Client: My target is the D-alanyl carrier protein from Eubacteriales.

Target sequence: MEEQIIAMLGDICGADPGEIQPDTALFDEGILDSFGLVQLIVALEEAFGVALDPAELERAQMATPDAIAATVRAAQG

Starting minibinder: MSRRAREKIERADRLFRRDLAKYSPEMADIFKDLYPEVPARSLKKGKEGMQNLLKLIERSPKYSDEAVQAVKDAVEELKREL

Modelled complex:
């Protein structure tokens, strides 16, 4: 899951997947911005069959690939 | 590149963030830059971004009809310019 999320981040954000680690601080390093976050949430919903409402999310839940994976797993139920 | 499209995107962003901030101020703060990231230079990406934003908010009761309509208006304006 984490590797798939890293690939999605590279595609959506125009970043080299090789520079993204599971604990990379995506917002602080400028990899994930507001536009990319919209795109990523939709892509996660489509790829993993979950519903992710920005109103129910916190910054920490989307801050690293590991955090994103945990958030998706929690939404899967 | 249209000023009209930019104004509609700005309005959509403002209303989306207003409604989002009622539930998650942290997420609303992340989205404060959404308008600058959907610039007219990339009309295709701008349309895709607004379409995706619409997908996220139109099914949720947390966002006002006004915000949903503003995002729809931005999508339609971008379609006219492509």
């Amino acid at each position: 899951m984490e590797e798939q999320i890293i690939a999605m981040l590279g595609d959506i954000c125009g970043a080299d997947p090789g520079e993204i680690q599971p604990d990379t601080a995506l917002f602080d390093e400028g990899i994930l911005d507001s536009f990319g976050l919209v795109q990523l949430i939709v892509a996660l919903e489509e790829a993993f069959g979950v519903a992710l409402d920005p109103a129910e999310l916190e910054r920490a839940q989307m801050a690293t690939p590991d955090a994103i994976a945990a958030t998706v797993r929690a939404a899967q139920g | 590149m249209s000023r009209r499209a930019r104004e509609k995107i700005e309005r959509a962003d403002r209303l989306f963030r207003r409604d989002l901030a009622k539930y998650s101020p942290e997420m609303a703060d992340i989205f404060k830059d959404l308008y600058p990231e959907v610039p007219a230079r990339s009309l295709k990406k701008g349309k895709e971004g607004m379409q995706n934003l619409l997908k996220l908010i139109e099914r949720s009761p947390k966002y006002s009809d006004e915000a949903v309509q503003a995002v729809k208006d931005a999508v339609e304006e971008l379609k006219r310019e492509l």

Consultant: All structures and binding effects here are computed estimates that experiments would need to confirm.

Client: Binder Tyr23 rests on target Ala55, and binder Met27 on target Leu57 and Glu58. Would ordering Tyr23Val + Met27Arg give me a better binder?

Consultant: No, a worse one is predicted. Val23 keeps its contact, and Arg27 gains a salt bridge to target Glu58 and hydrogen bonds to the target's backbone. But binder Ser24 and Glu26 lose their own backbone bonds, which may outweigh that.

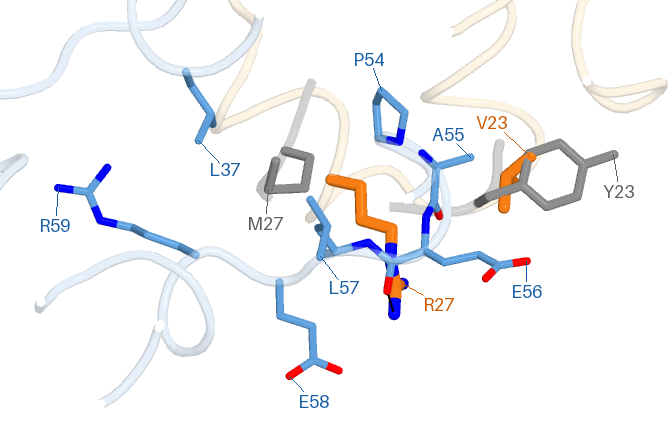
Tyr23Val + Met27Arg near target Ala55, Leu57 and Glu58, with old side chains gray, new ones orange and target residues blue. Here and below, any dashes link polar atoms that lie close in one sampled model; the description keeps to bonds found in a majority of the models.

Client: Binder Leu34 touches target Ser34 and Phe35, hydrogen-bonding to the serine through the backbone. What's the likely effect of Leu34Phe?

Consultant: Likely no real change in binding. The ring keeps those contacts and reaches target Val38, while binder Asn52 loses its hydrogen bond to target Gln39, perhaps an even trade.

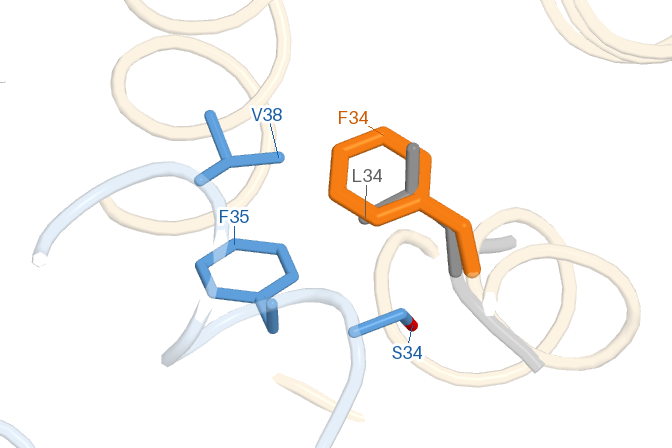
Leu34Phe with target Ser34, Phe35 and Val38.

Client: Binder Leu56 sits against target Val38, Ile41, Val42 and Pro54. Is Leu56Lys likely to harm binding?

Consultant: Yes, likely harmful. Lysine forms a salt bridge with target Glu45 and a hydrogen bond to the backbone of target Leu52, but abandons the hydrophobic patch. The polar contacts apparently don't repay that.

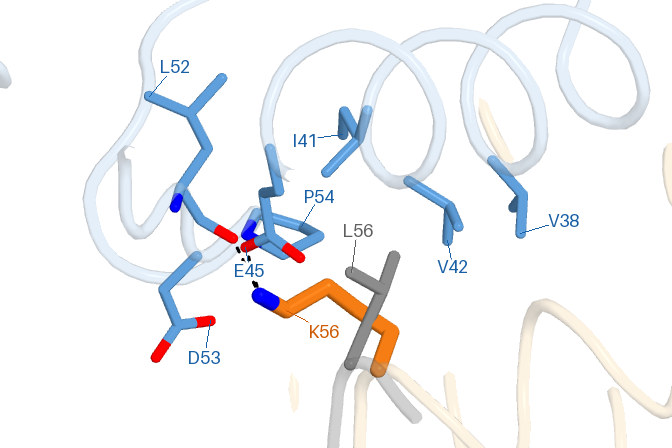
Leu56Lys with target Val38, Ile41, Val42, Glu45 and Leu52.

Client: Binder Asp33 grazes target Ser34, while binder Tyr63 lies against target Asp53 and hydrogen-bonds to it and to the Ala55 backbone. Rate Asp33Tyr + Tyr63Glu.

Consultant: Harmful to binding, most likely. Tyr33 stays marginal and Glu63 makes no lasting contact. Losing the tyrosine's bonds and putting an acid near target Asp53 is a plausible cause, though the substitutions aren't separated.

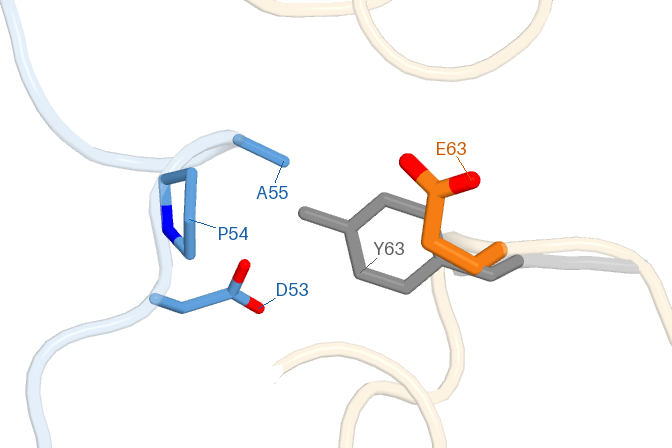
Tyr63Glu with target Asp53, Pro54 and Ala55.

Client: Binder Lys45 skims target Phe35. Binder Lys62 contacts target Ala55 and forms a salt bridge with Glu56. Would Lys45Glu + Lys62Tyr give me a better binder?

Consultant: Yes, a predicted improvement, and the pair becomes the running best. Tyr62 lies across target Asp53, Ala55 and Glu56, hydrogen-bonding to the last, and binder Leu34 reaches target Val38. Glu45 remains peripheral. The ring's broader coverage may help, but neither substitution can claim sole credit.

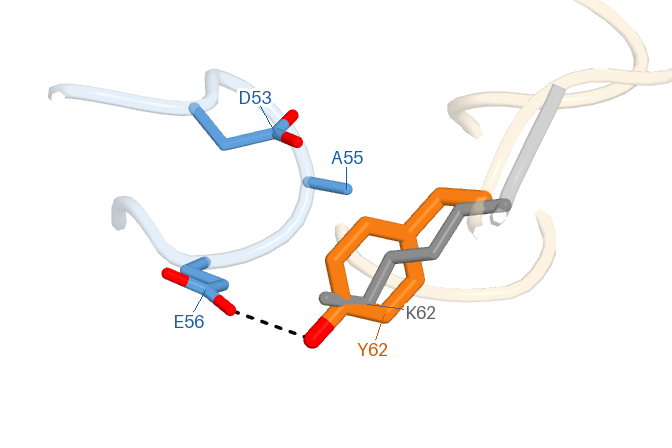
Lys62Tyr with target Asp53, Ala55 and Glu56.

Client: Binder Glu26 sits near the like charge of target Glu58, leans on target Arg59 and hydrogen-bonds to its backbone. What should I expect from Glu26Arg?

Consultant: Likely a large loss in binding. Arg26 hardly reaches target Arg59, and the hydrogen bond goes. This step may simply swap one charge repulsion for another while giving up a useful contact.

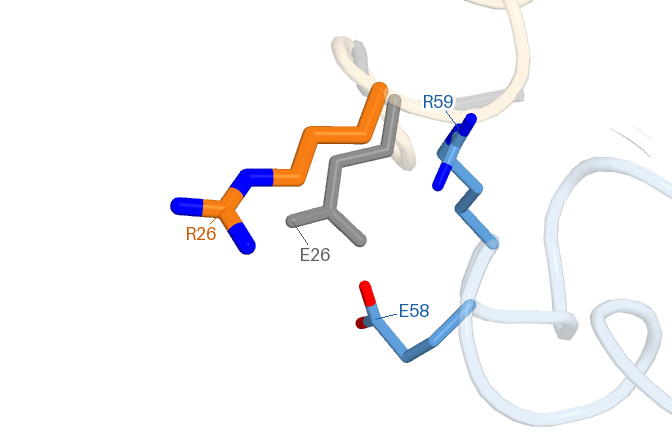
Glu26Arg with target Glu58 and Arg59.

Client: Binder Glu45 only brushes target Phe35. Is Glu45Asp likely to hurt?

Consultant: Yes, it likely weakens binding. Asp45 is just as peripheral, though binder Leu34 slips off target Val38. The contacts explain little; aspartate's poorer fit in a helix might matter.

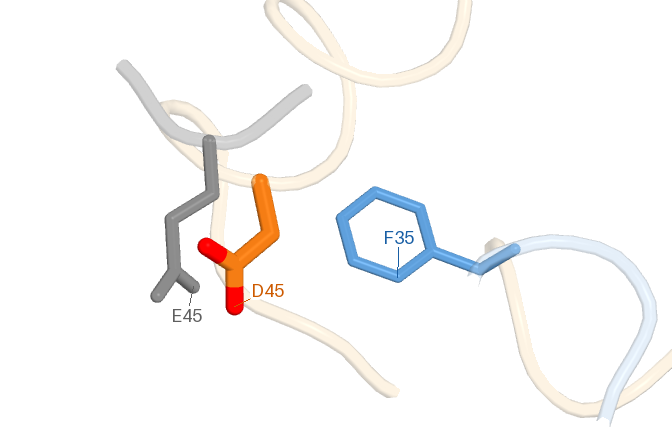
Glu45Asp with target Phe35.

Client: Binder Leu20 covers target Pro54 and Ala55, and binder Glu48 just reaches target Gln39. How do you rate Leu20Glu + Glu48Gln?

Consultant: Very harmful to binding, most likely. Neither new residue holds a contact, and binder Tyr63 loses its hydrogen bond to target Asp53. I suspect the charge at position 20, which suits those nonpolar residues poorly.

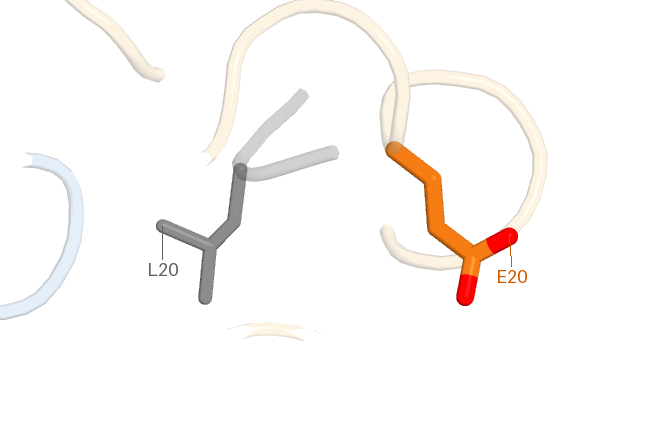
Leu20Glu, with the old binder laid onto the new pose and no target residue close enough to draw.

Client: Binder Ser24 touches target Ala55 and hydrogen-bonds to the Leu57 backbone, while binder Tyr35 has no stable contact. Would ordering Ser24Asn + Tyr35Arg improve on the running best?

Consultant: Yes, it is predicted to bind better, so both carry forward. Asn24 hydrogen-bonds to the backbone of target Pro54, Ala55 and Leu57, while Arg35 only grazes target Ser34. Binder Phe31 and Leu34 gain packing, though Glu26 loses its backbone bond. The amide plausibly suits this exposed backbone, but the gain belongs to the pair.

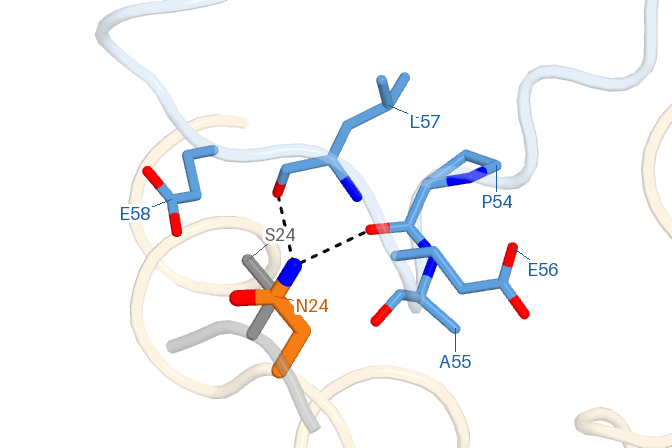
Ser24Asn with target Pro54, Ala55 and Leu57.

Client: Binder Glu26 now only skims target Arg59, and binder Leu56 meets target Val38, Ile41 and Pro54. What's the likely effect of Glu26Asp + Leu56Thr?

Consultant: Likely a large drop in binding. Asp26 loses touch with the target, and Thr56 keeps only Pro54. Threonine is probably too short and polar to cover that patch, though the aspartate may contribute.

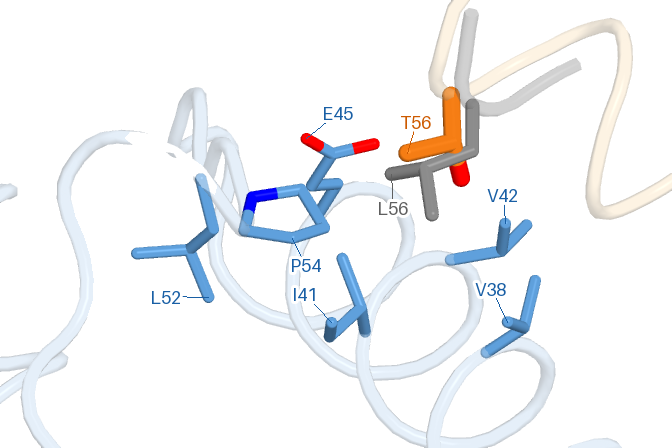
Leu56Thr with target Val38, Ile41 and Pro54.

Client: Binder Leu34 contacts target Phe27, Asp33 and Ser34, and binder Tyr62 spans target Asp53, Ala55 and Glu56. Is Leu34Thr + Tyr62His likely to be harmful?

Consultant: Yes, likely very harmful to binding. Thr34 retains only a faint contact with target Ser34, without the backbone hydrogen bond. His62 still bonds to target Glu56 but rests only on Ala55. Both smaller residues cover less surface, which may explain it.

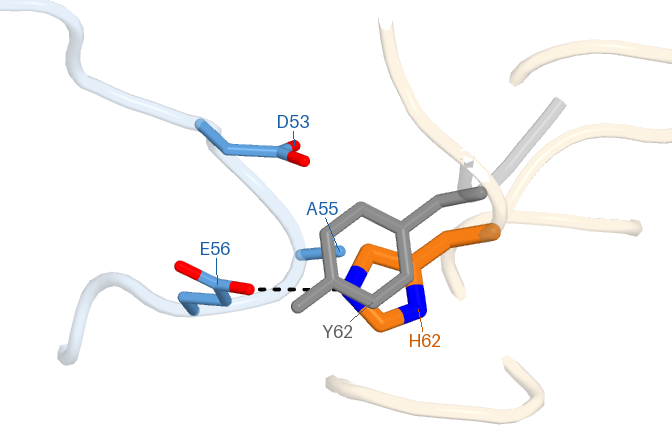
Tyr62His with target Asp53, Ala55 and Glu56.

Client: Binder Leu53 touches target Val38, and binder Leu56 still meets target Val38, Ile41 and Pro54. Rate Leu53Ile + Leu56Lys.

Consultant: Neutral for binding, most likely, so the running best stands. Ile53 adds target Phe35 and Gln39. Lys56 again bonds to target Glu45 and Leu52, but this time also lies along Val38 and Val42. That packing may offset the lysine's earlier cost, although the rest of the binder has changed too.

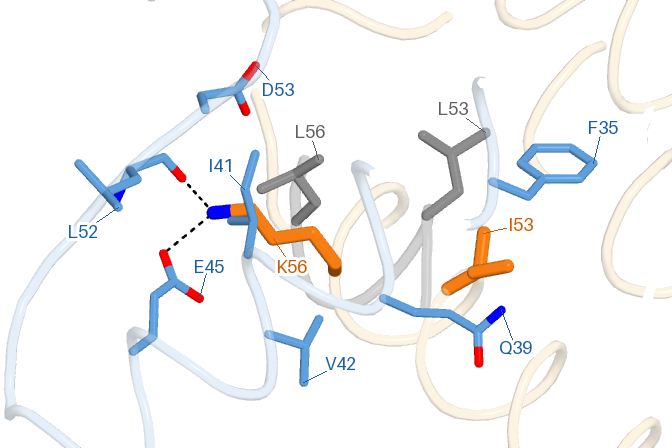
Leu53Ile + Leu56Lys with target Phe35, Gln39, Val42, Glu45 and Leu52.

Client: Binder Gly46 makes only glancing contact with target Phe35. Would Gly46Ala give me a better binder?

Consultant: Yes, by prediction, and it joins the running best. The contacts don't show why, since Ala46 is equally marginal. Alanine favors helices more than glycine does, so it may steady the binder's third helix.

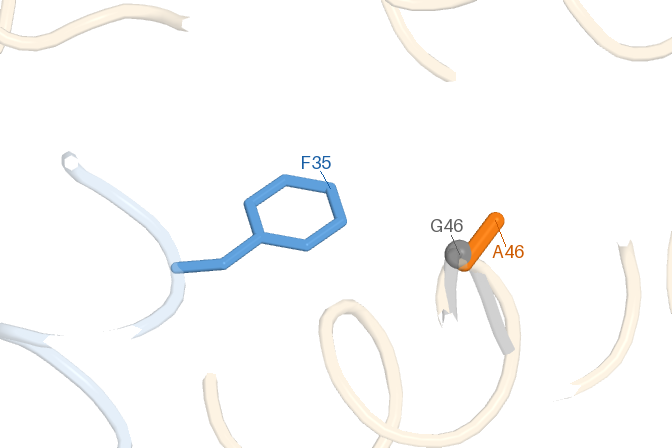
Gly46Ala with target Phe35.

Client: Binder Ser42, in a loop, has no lasting target contact. Binder Lys55 lies on target Val42 and forms a salt bridge with Glu46. What's the likely effect of Ser42Pro + Lys55Arg?

Consultant: Likely a loss in binding. Arg55 keeps the salt bridge but leaves target Val42, and Pro42 makes no steady contact. The lost packing or a proline-constrained loop could be responsible.

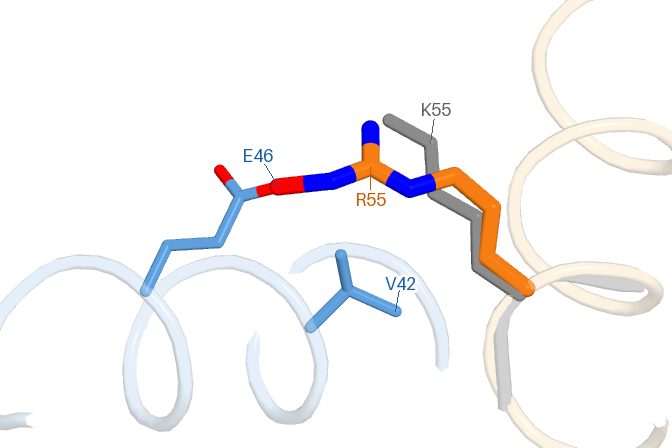
Lys55Arg with target Val42 and Glu46.

Client: Binder Phe31 nestles among target Ser34, Leu37, Val38 and Pro54. Is Phe31Tyr likely to do harm?

Consultant: Yes, likely severe harm to binding. Tyr31 loses target Val38 and Pro54, and binder Leu34 loses its backbone bond to target Ser34. This largely nonpolar site seems to offer the hydroxyl neither room nor a partner.

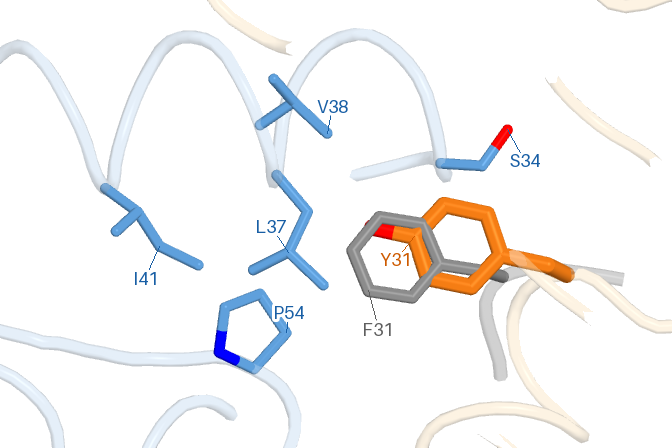
Phe31Tyr with target Ser34, Leu37, Val38 and Pro54.

Client: Binder Leu34 contacts target Phe27, Asp33, Ser34 and Leu37, while binder Ala46 skims target Phe35. Rate Leu34Phe + Ala46Phe.

Consultant: Harmful to binding, most likely. Phe34 keeps target Ser34 and trades the others for Phe35 and Val38. Phe46 stays marginal, and binder Met50 loses target Phe35. Leu34Phe alone was neutral earlier, so either the bulk at 46 is costly or leucine now has more to lose.

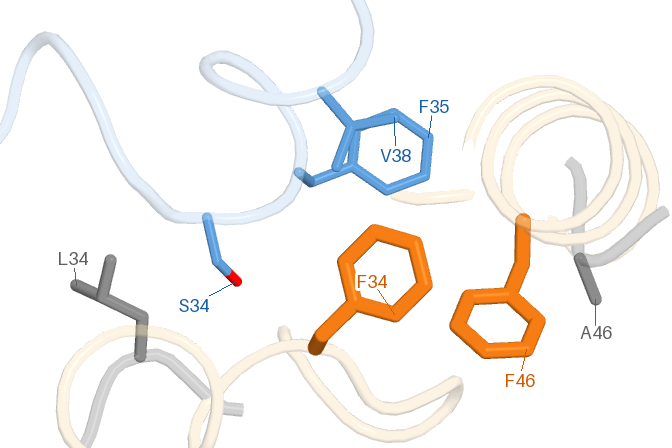
Leu34Phe + Ala46Phe with target Ser34, Phe35 and Val38, the old binder laid onto the new pose.

Client: Which design is best overall?

Consultant: The one carrying Ser24Asn + Tyr35Arg + Lys45Glu + Gly46Ala + Lys62Tyr. It is predicted to bind far better than the start, with a confidently modelled interface.

Final sequence: MSRRAREKIERADRLFRRDLAKYNPEMADIFKDLRPEVPARSLKEAKEGMQNLLKLIERSPYYSDEAVQAVKDAVEELKREL

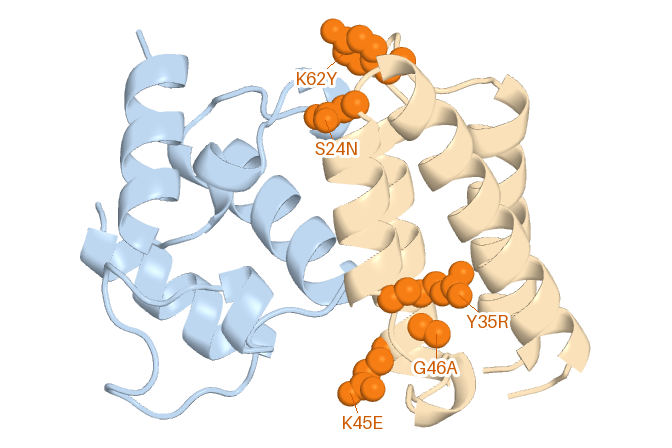
The whole final complex, with the target pale blue, the binder pale orange and side chains that differ from the start as orange spheres.

Client: So what does this target want from a binder?

Consultant: The predictions favor hydrophobic cover for the target surface around Phe27, Leu37, Val38, Ile41 and Pro54, supplied by binder Leu20, Phe31, Leu34 and Leu56. Around it they favor binder Asn24 bonding to the target's backbone, tyrosines at 62 and 63 beside target Asp53, and Lys55 pairing with target Glu46. At the margins, they prefer binder Glu45 to aspartate and Ala46 to glycine.

They disfavor a hydroxyl on binder Phe31 and arginine at 26 and, judging from paired substitutions, acids at 20 or 63 and small polar residues at 34 or 56. New salt bridges bring no predicted gain here when they displace existing packing or hydrogen bonds.